Researcher: How does the starting design, an 80-residue minibinder, sit on putative gene 51 protein?

Target: MAKINKGYVANFIEENGFPEQGHFEEKKDLQAFYKHLSTEQLEEWVELEGLEVKDTDSDSIYRMRLCMAILYLNFPKKTAGKKKASPYKHISLEELVQMATDNDIEVKHTDSDKILRMRTIMALKEAGKLG

Starting binder: SAEEELARIIARQEALVERIMVLVEQVRAAGSMAEKYRIVGRIKALFRQVDRVAGDNLGGRNKAEFIKDYVRNQLIDLLQ

Backbone model:
Amino acid sequence: MAKINKGYVANFIEENGFPEQGHFEEKKDLQAFYKHLSTEQLEEWVELEGLEVKDTDSDSIYRMRLCMAILYLNFPKKTAGKKKASPYKHISLEELVQMATDNDIEVKHTDSDKILRMRTIMALKEAGKLG
Amino acid sequence: SAEEELARIIARQEALVERIMVLVEQVRAAGSMAEKYRIVGRIKALFRQVDRVAGDNLGGRNKAEFIKDYVRNQLIDLLQ
């Protein structure tokens, strides 16, 4: 592969836009590519791919998070084994919250149903109310 | 919970990255290769802390490897 320097990257973006998934066979080439992009370009790339990156007050951490999102999109990390399907998929969030209330288990408030479901399941399991 | 543990690990790792990036800028500003390598030694010590914070947590270990690669890619250009 041609040397991935600032000139190569600028020309690539001008001619093609951002690389498609699978364009790079190796992580190192993707990393060499995106280190030449501005934070604004990284944001555009993340948005194009439909990725979400949590905001932060630190410019350097934010840039790192954008780069990490792009890297893992293209080279996903294997988790420890396959994630098992939740045995609790058939229990609604409303039922889980009611079970917590019935057992006097307090669960931290959040606007995210997904996060609330997870917190409630874990709290019930820790209290021994879910098998 | 597993999510809360990972969030705590990530927060600690990112605090270390803040310190690492200050040192990276010092490498950029250093006037001699001897000084650059002294600062890189301090960065390597912080890499060990990034690893230690992760412990056995897979998400933390994955992020630790990403952090080290991310920083190394920047250092390569500064040490030429």

Modeller: All structures and binding effects here are computed, not measured. On binder helix 1, E14, V17 and E18 lie against target I61, with E14 salt-bridged to target R65 and E18 hydrogen-bonded to target S58. On helix 3, F66 and Y70 cover target M64 and C67, while N73 and D77 meet target K35.

Researcher: Rate K63→F with F66→L as positive, negative or null for affinity.

Modeller: Negative, the prediction says. Binder position 63 still rests on target M68, but F66 covered target M64, C67, M68 and L71, and leucine reaches only M68. The pose shifts, perhaps because the smaller side chain underfills that hydrophobic patch.

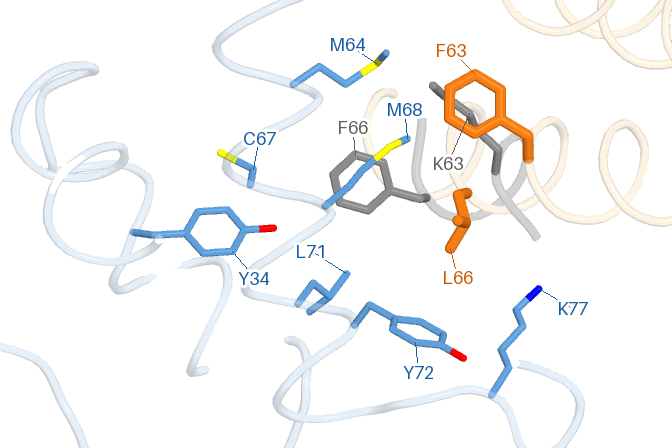
F66→L and K63→F near target M64, C67, M68 and L71, with old side chains gray, new ones orange and target residues blue. Throughout, dashed lines are the polar contacts of just the one model drawn; only those that persist from model to model count as bonds in the text.

Researcher: Choose a label for L58→A with N62→H: beneficial, detrimental or neutral.

Modeller: Detrimental, as modelled. On helix 3, alanine gives up leucine's packing against target T79 and A80. Histidine stays against target K77 but loses the backbone hydrogen bond with target Y72. Either loss could matter.

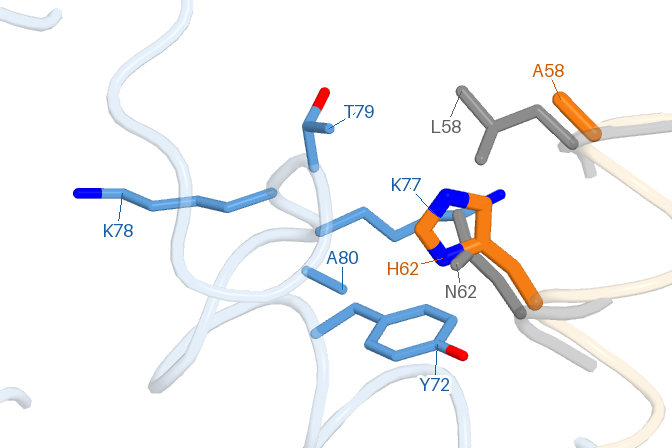
L58→A and N62→H beside target Y72, K77, T79 and A80.

Researcher: Would you keep or drop the variant with K44→E and K63→R?

Modeller: Keep it; predicted binding improves, making it the current lead. Position 44, on helix 2, makes no lasting contact, and arginine lies on target M68 as lysine did. Binder E14 even slips off target M64, so the contacts don't explain the gain.

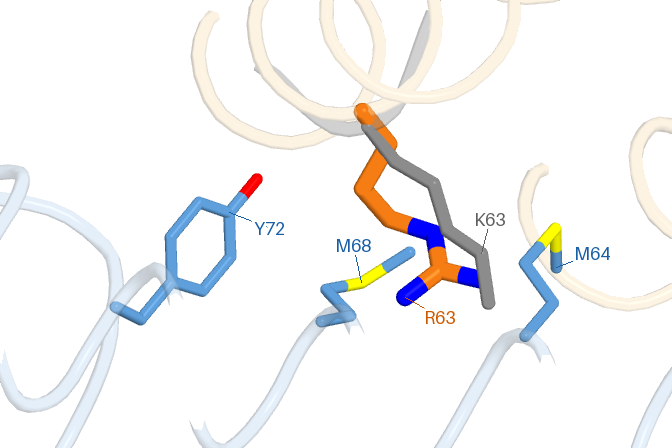
K63→R near target M64, M68 and Y72.

Researcher: What do G59→E and N62→R do to binding?

Modeller: Negative, by prediction. In the current lead, N62 only grazes target Y72 and K77. Arginine packs against both and hydrogen-bonds to the target's F75 backbone, while E59 just brushes Y72. Placing a positive charge near K77 may offset the added contact.

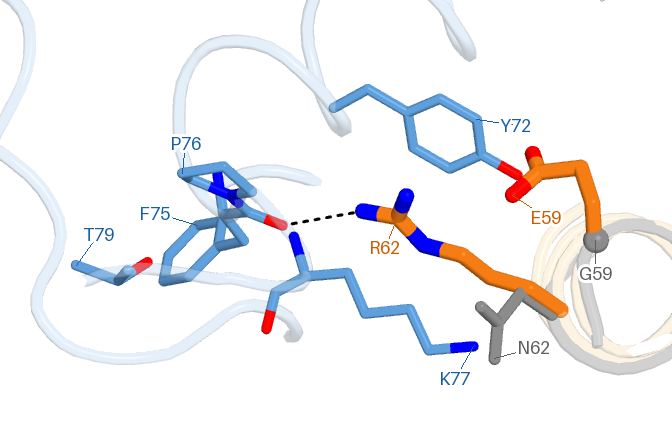
G59→E and N62→R near target Y72, F75 and K77.

Researcher: How do you rate A45→P with N62→R?

Modeller: Strongly negative for predicted affinity. The variant finds no reliable placement, so there are no new contacts to read. A45 has no stable target contact, but proline may disrupt helix 2 and with it the fold.

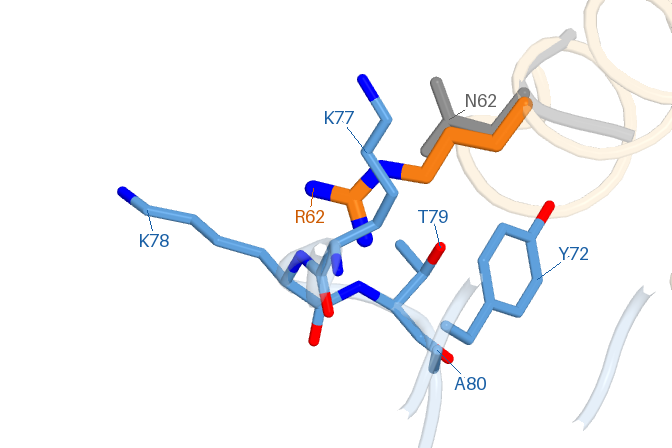
N62→R near target Y72 and K77, with the variant overlaid on the earlier pose.

Researcher: Which label fits G59→R with N62→Q?

Modeller: Highly detrimental, as computed. Arginine finds no more of a partner than glycine did, and glutamine skims target Y72 and K77 like asparagine. The contacts don't explain it, though extra positive charge may suit this lysine-rich target loop poorly.

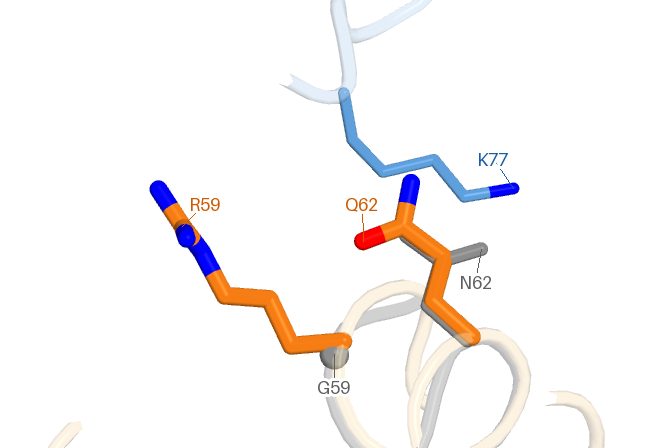
G59→R and N62→Q near target K77, with the old binder overlaid on the new pose.

Researcher: Keep or drop A7→E with R52→A?

Modeller: Keep it; binding is expected to improve, and this becomes the current lead. Neither position, on helices 1 and 2, holds a target contact before or after. Both swaps make the binder more negative, which might complement the target's many lysines.

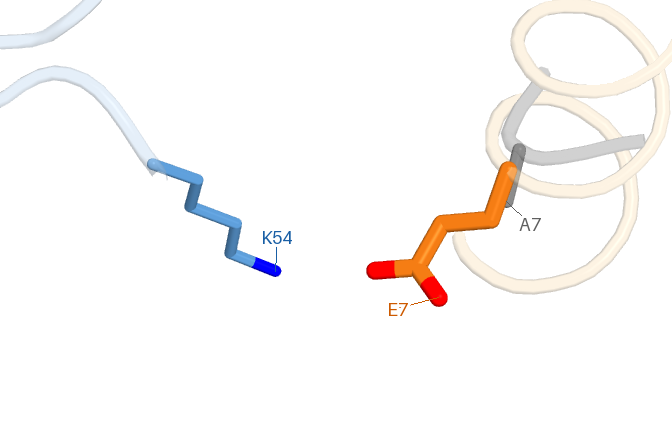
A7→E with target K54.

Researcher: What's the effect of E14→L with D69→S?

Modeller: Negative, and the predicted drop is large. Leucine still touches target I61 but cannot form glutamate's salt bridge with target R65. On helix 3, serine turns a faint contact with target Q31 into a hydrogen bond. Losing the bridge, or two negative charges, may outweigh that.

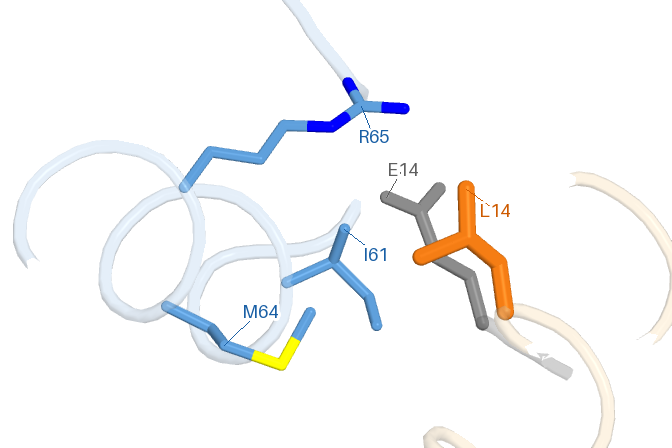
E14→L beside target I61, M64 and R65.

Researcher: Rate G59→E with N62→R again, now on the current lead.

Modeller: Positive, the model predicts, and both swaps carry forward. Where glycine only brushed target T79, E59 hydrogen-bonds to target Y72 and salt-bridges target K77. R62 replaces slight contacts with packing on both and a hydrogen bond to the target's F75 backbone. E59, more engaged than last time, may now ease the repulsion between R62 and K77.

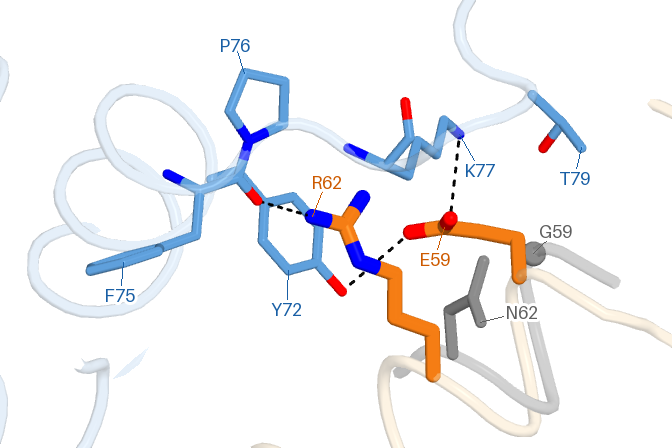
G59→E and N62→R among target Y72, F75 and K77.

Researcher: Your label for F66→M with D77→T?

Modeller: Severely detrimental in the prediction. Methionine keeps target M68 and L71 and adds Y72, but leaves M64 and C67. Threonine reduces the salt bridge with target K35 to a hydrogen bond. New contacts elsewhere, including binder D69 pairing with target K27, apparently can't compensate.

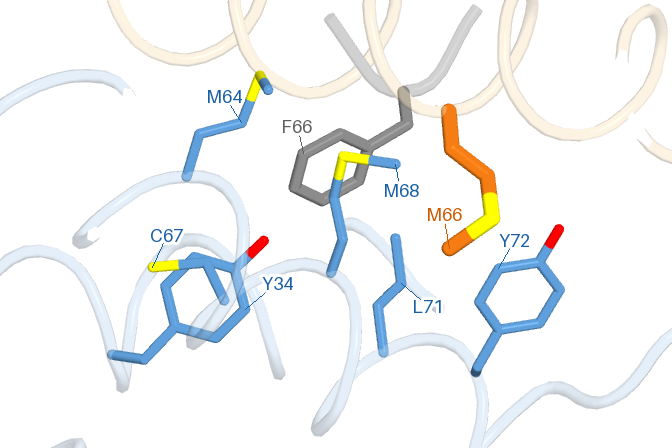
F66→M near target M64, C67, M68, L71 and Y72.

Researcher: Would you keep E14→R with D77→N?

Modeller: Drop it; modelled binding suffers badly, and no dependable pose emerges. The swaps remove the acidic partners of target R65 and K35, and arginine would probably repel R65.

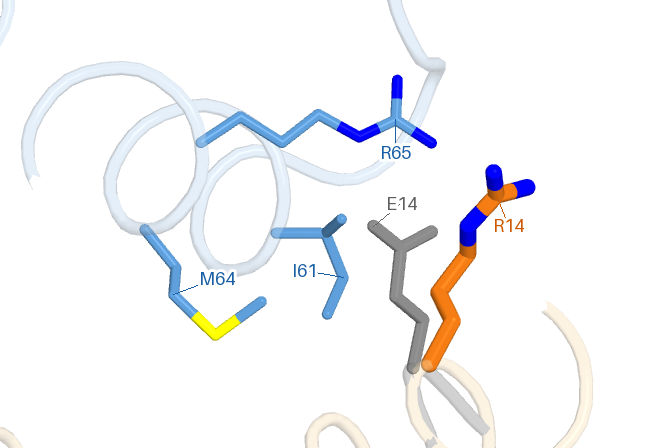
E14→R near target I61, M64 and R65, with the variant superimposed on the earlier pose.

Researcher: E18→V with N73→Y?

Modeller: Negative, as computed. Valine stays on target I61 but cannot hydrogen-bond to target S58. Tyrosine retains the backbone hydrogen bond with target K35 and adds packing on target K28, Q31 and A32. That mostly polar surface may reward a ring too little to cover the loss.

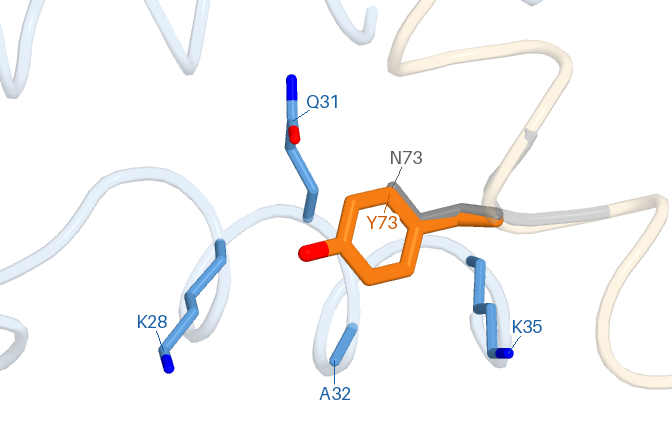
N73→Y beside target K28, Q31, A32 and K35.

Researcher: How does F66→L with I67→A rate?

Modeller: Very negative, going by the prediction. Leucine touches target M68 and Y72, abandoning M64, C67 and L71. Position 67 stays marginal, while binder E18 loses target S58 and binder R63 loses M68. Smaller side chains here seem to loosen the wider interface.

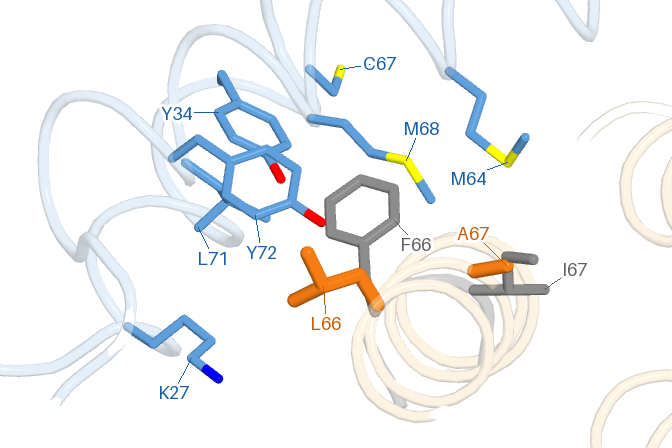
F66→L and I67→A near target M64, C67, M68, L71 and Y72.

Researcher: Pick a label for V17→F with R62→E.

Modeller: Neutral, as modelled, so the current lead stands. Phenylalanine adds target S60 to valine's I61 and M64. Glutamate trades target Y72 and F75 for packing and a backbone hydrogen bond at target K78, staying on K77. Binder Y70 gains a hydrogen bond to target R63, while binder E59 loses its bond to Y72. Gains and losses may cancel.

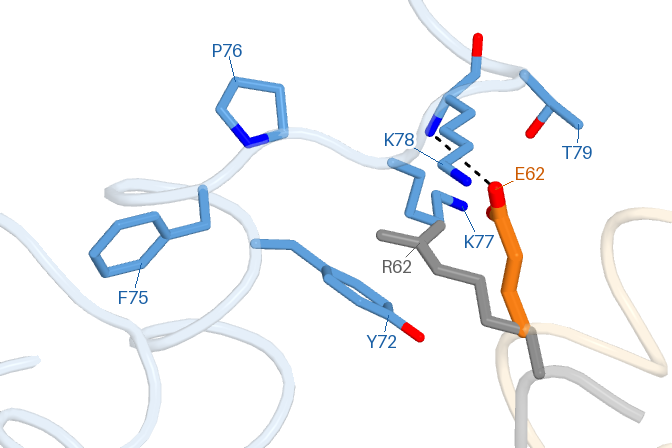
R62→E near target Y72, F75, K77 and K78.

Researcher: Keep or drop E14→L with E59→D?

Modeller: Drop it; expected binding falls sharply. Leucine forfeits the bridge to target R65 and hardly reaches target I61. The shorter aspartate still pairs with target K77 but misses Y72, and binder E18 lets go of target S58. Both contact regions appear weakened.

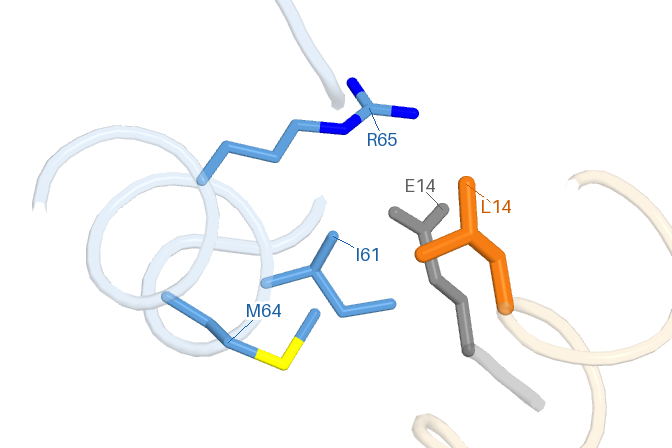
E14→L near target I61, M64 and R65.

Researcher: What's the effect of F66→V with Y70→S?

Modeller: Negative, by a wide predicted margin, with no trustworthy pose. Both rings lay on target M64 and C67, and valine and serine are probably too small to cover that patch.

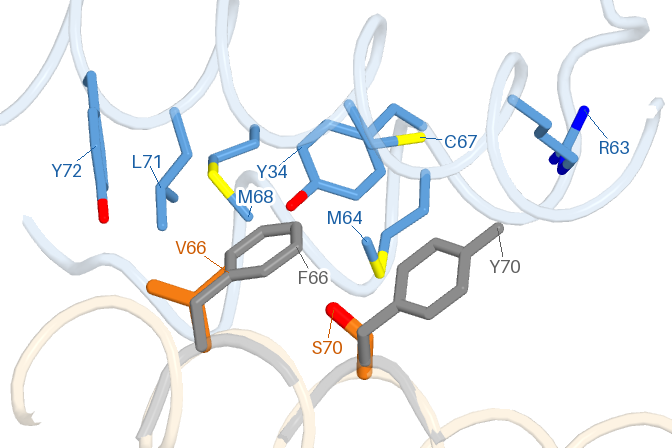
F66→V and Y70→S near target M64, C67, M68 and L71, with the variant overlaid on the earlier pose.

Researcher: Rate E14→D with I67→L.

Modeller: Markedly negative for computed affinity. Aspartate preserves the contacts with target I61 and R65, and leucine sits more firmly on target M64 than isoleucine did. Binder E59 loses its hydrogen bond to target Y72, but the contacts hardly explain so large a drop.

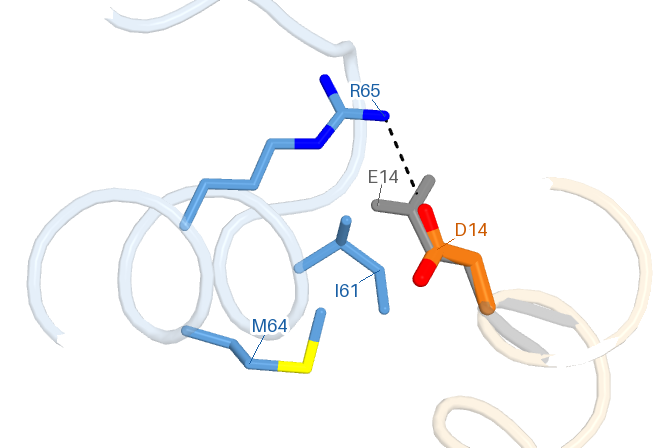
E14→D beside target I61, M64 and R65.

Researcher: And the label for R62→L with Y70→F?

Modeller: Heavily detrimental, the model predicts. Leucine keeps only target K77, losing Y72 and the F75 backbone bond, and binder E59 also releases Y72. Phenylalanine covers target M64 and C67 as tyrosine did, so position 62 is the likelier cause, though the missing hydroxyl could matter.

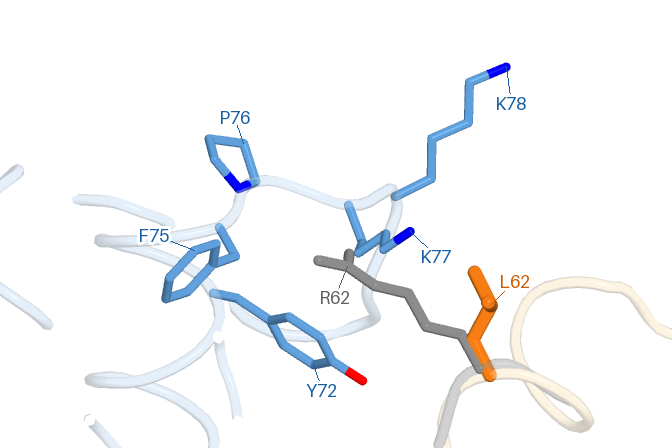
R62→L near target Y72, F75 and K77.

Researcher: Which design is best overall?

Modeller: The one carrying A7→E, K44→E, R52→A, G59→E, N62→R and K63→R. It is predicted to bind far better than the start, with a confidently modelled interface.

Final binder: SAEEELERIIARQEALVERIMVLVEQVRAAGSMAEKYRIVGRIEALFRQVDAVAGDNLEGRRRAEFIKDYVRNQLIDLLQ

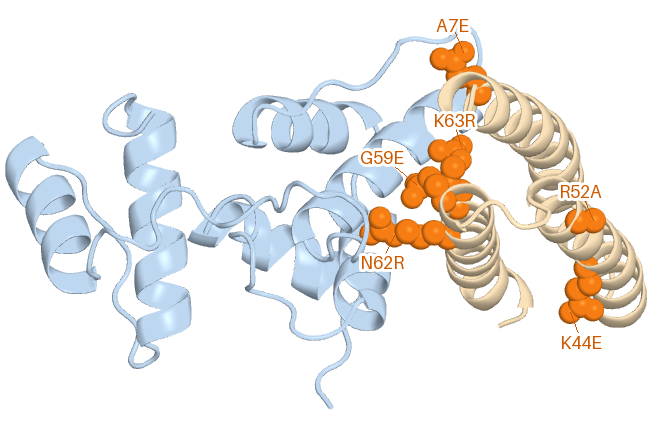
The final complex, with the target pale blue, the binder pale orange and side chains changed from the start as orange spheres.

Researcher: What does this target want from a binder?

Modeller: The predictions favor aromatic rings at binder 66 and 70 over the target's M64, C67, M68 and L71 patch, with a hydrophobic residue at 17 against target I61. Around these they favor binder E14 facing target R65, D77 facing K35, and E18 bonding to S58. Binder E59 with R62 suits target Y72 and the loop after it, though that pair helped only once the binder carried E7 and A52.

They disfavor shrinking the rings, removing or shortening the interface acids, and putting proline in helix 2, while every gain came with a more negative binder or a new salt bridge. Since all swaps came in pairs, each single-position preference remains an inference.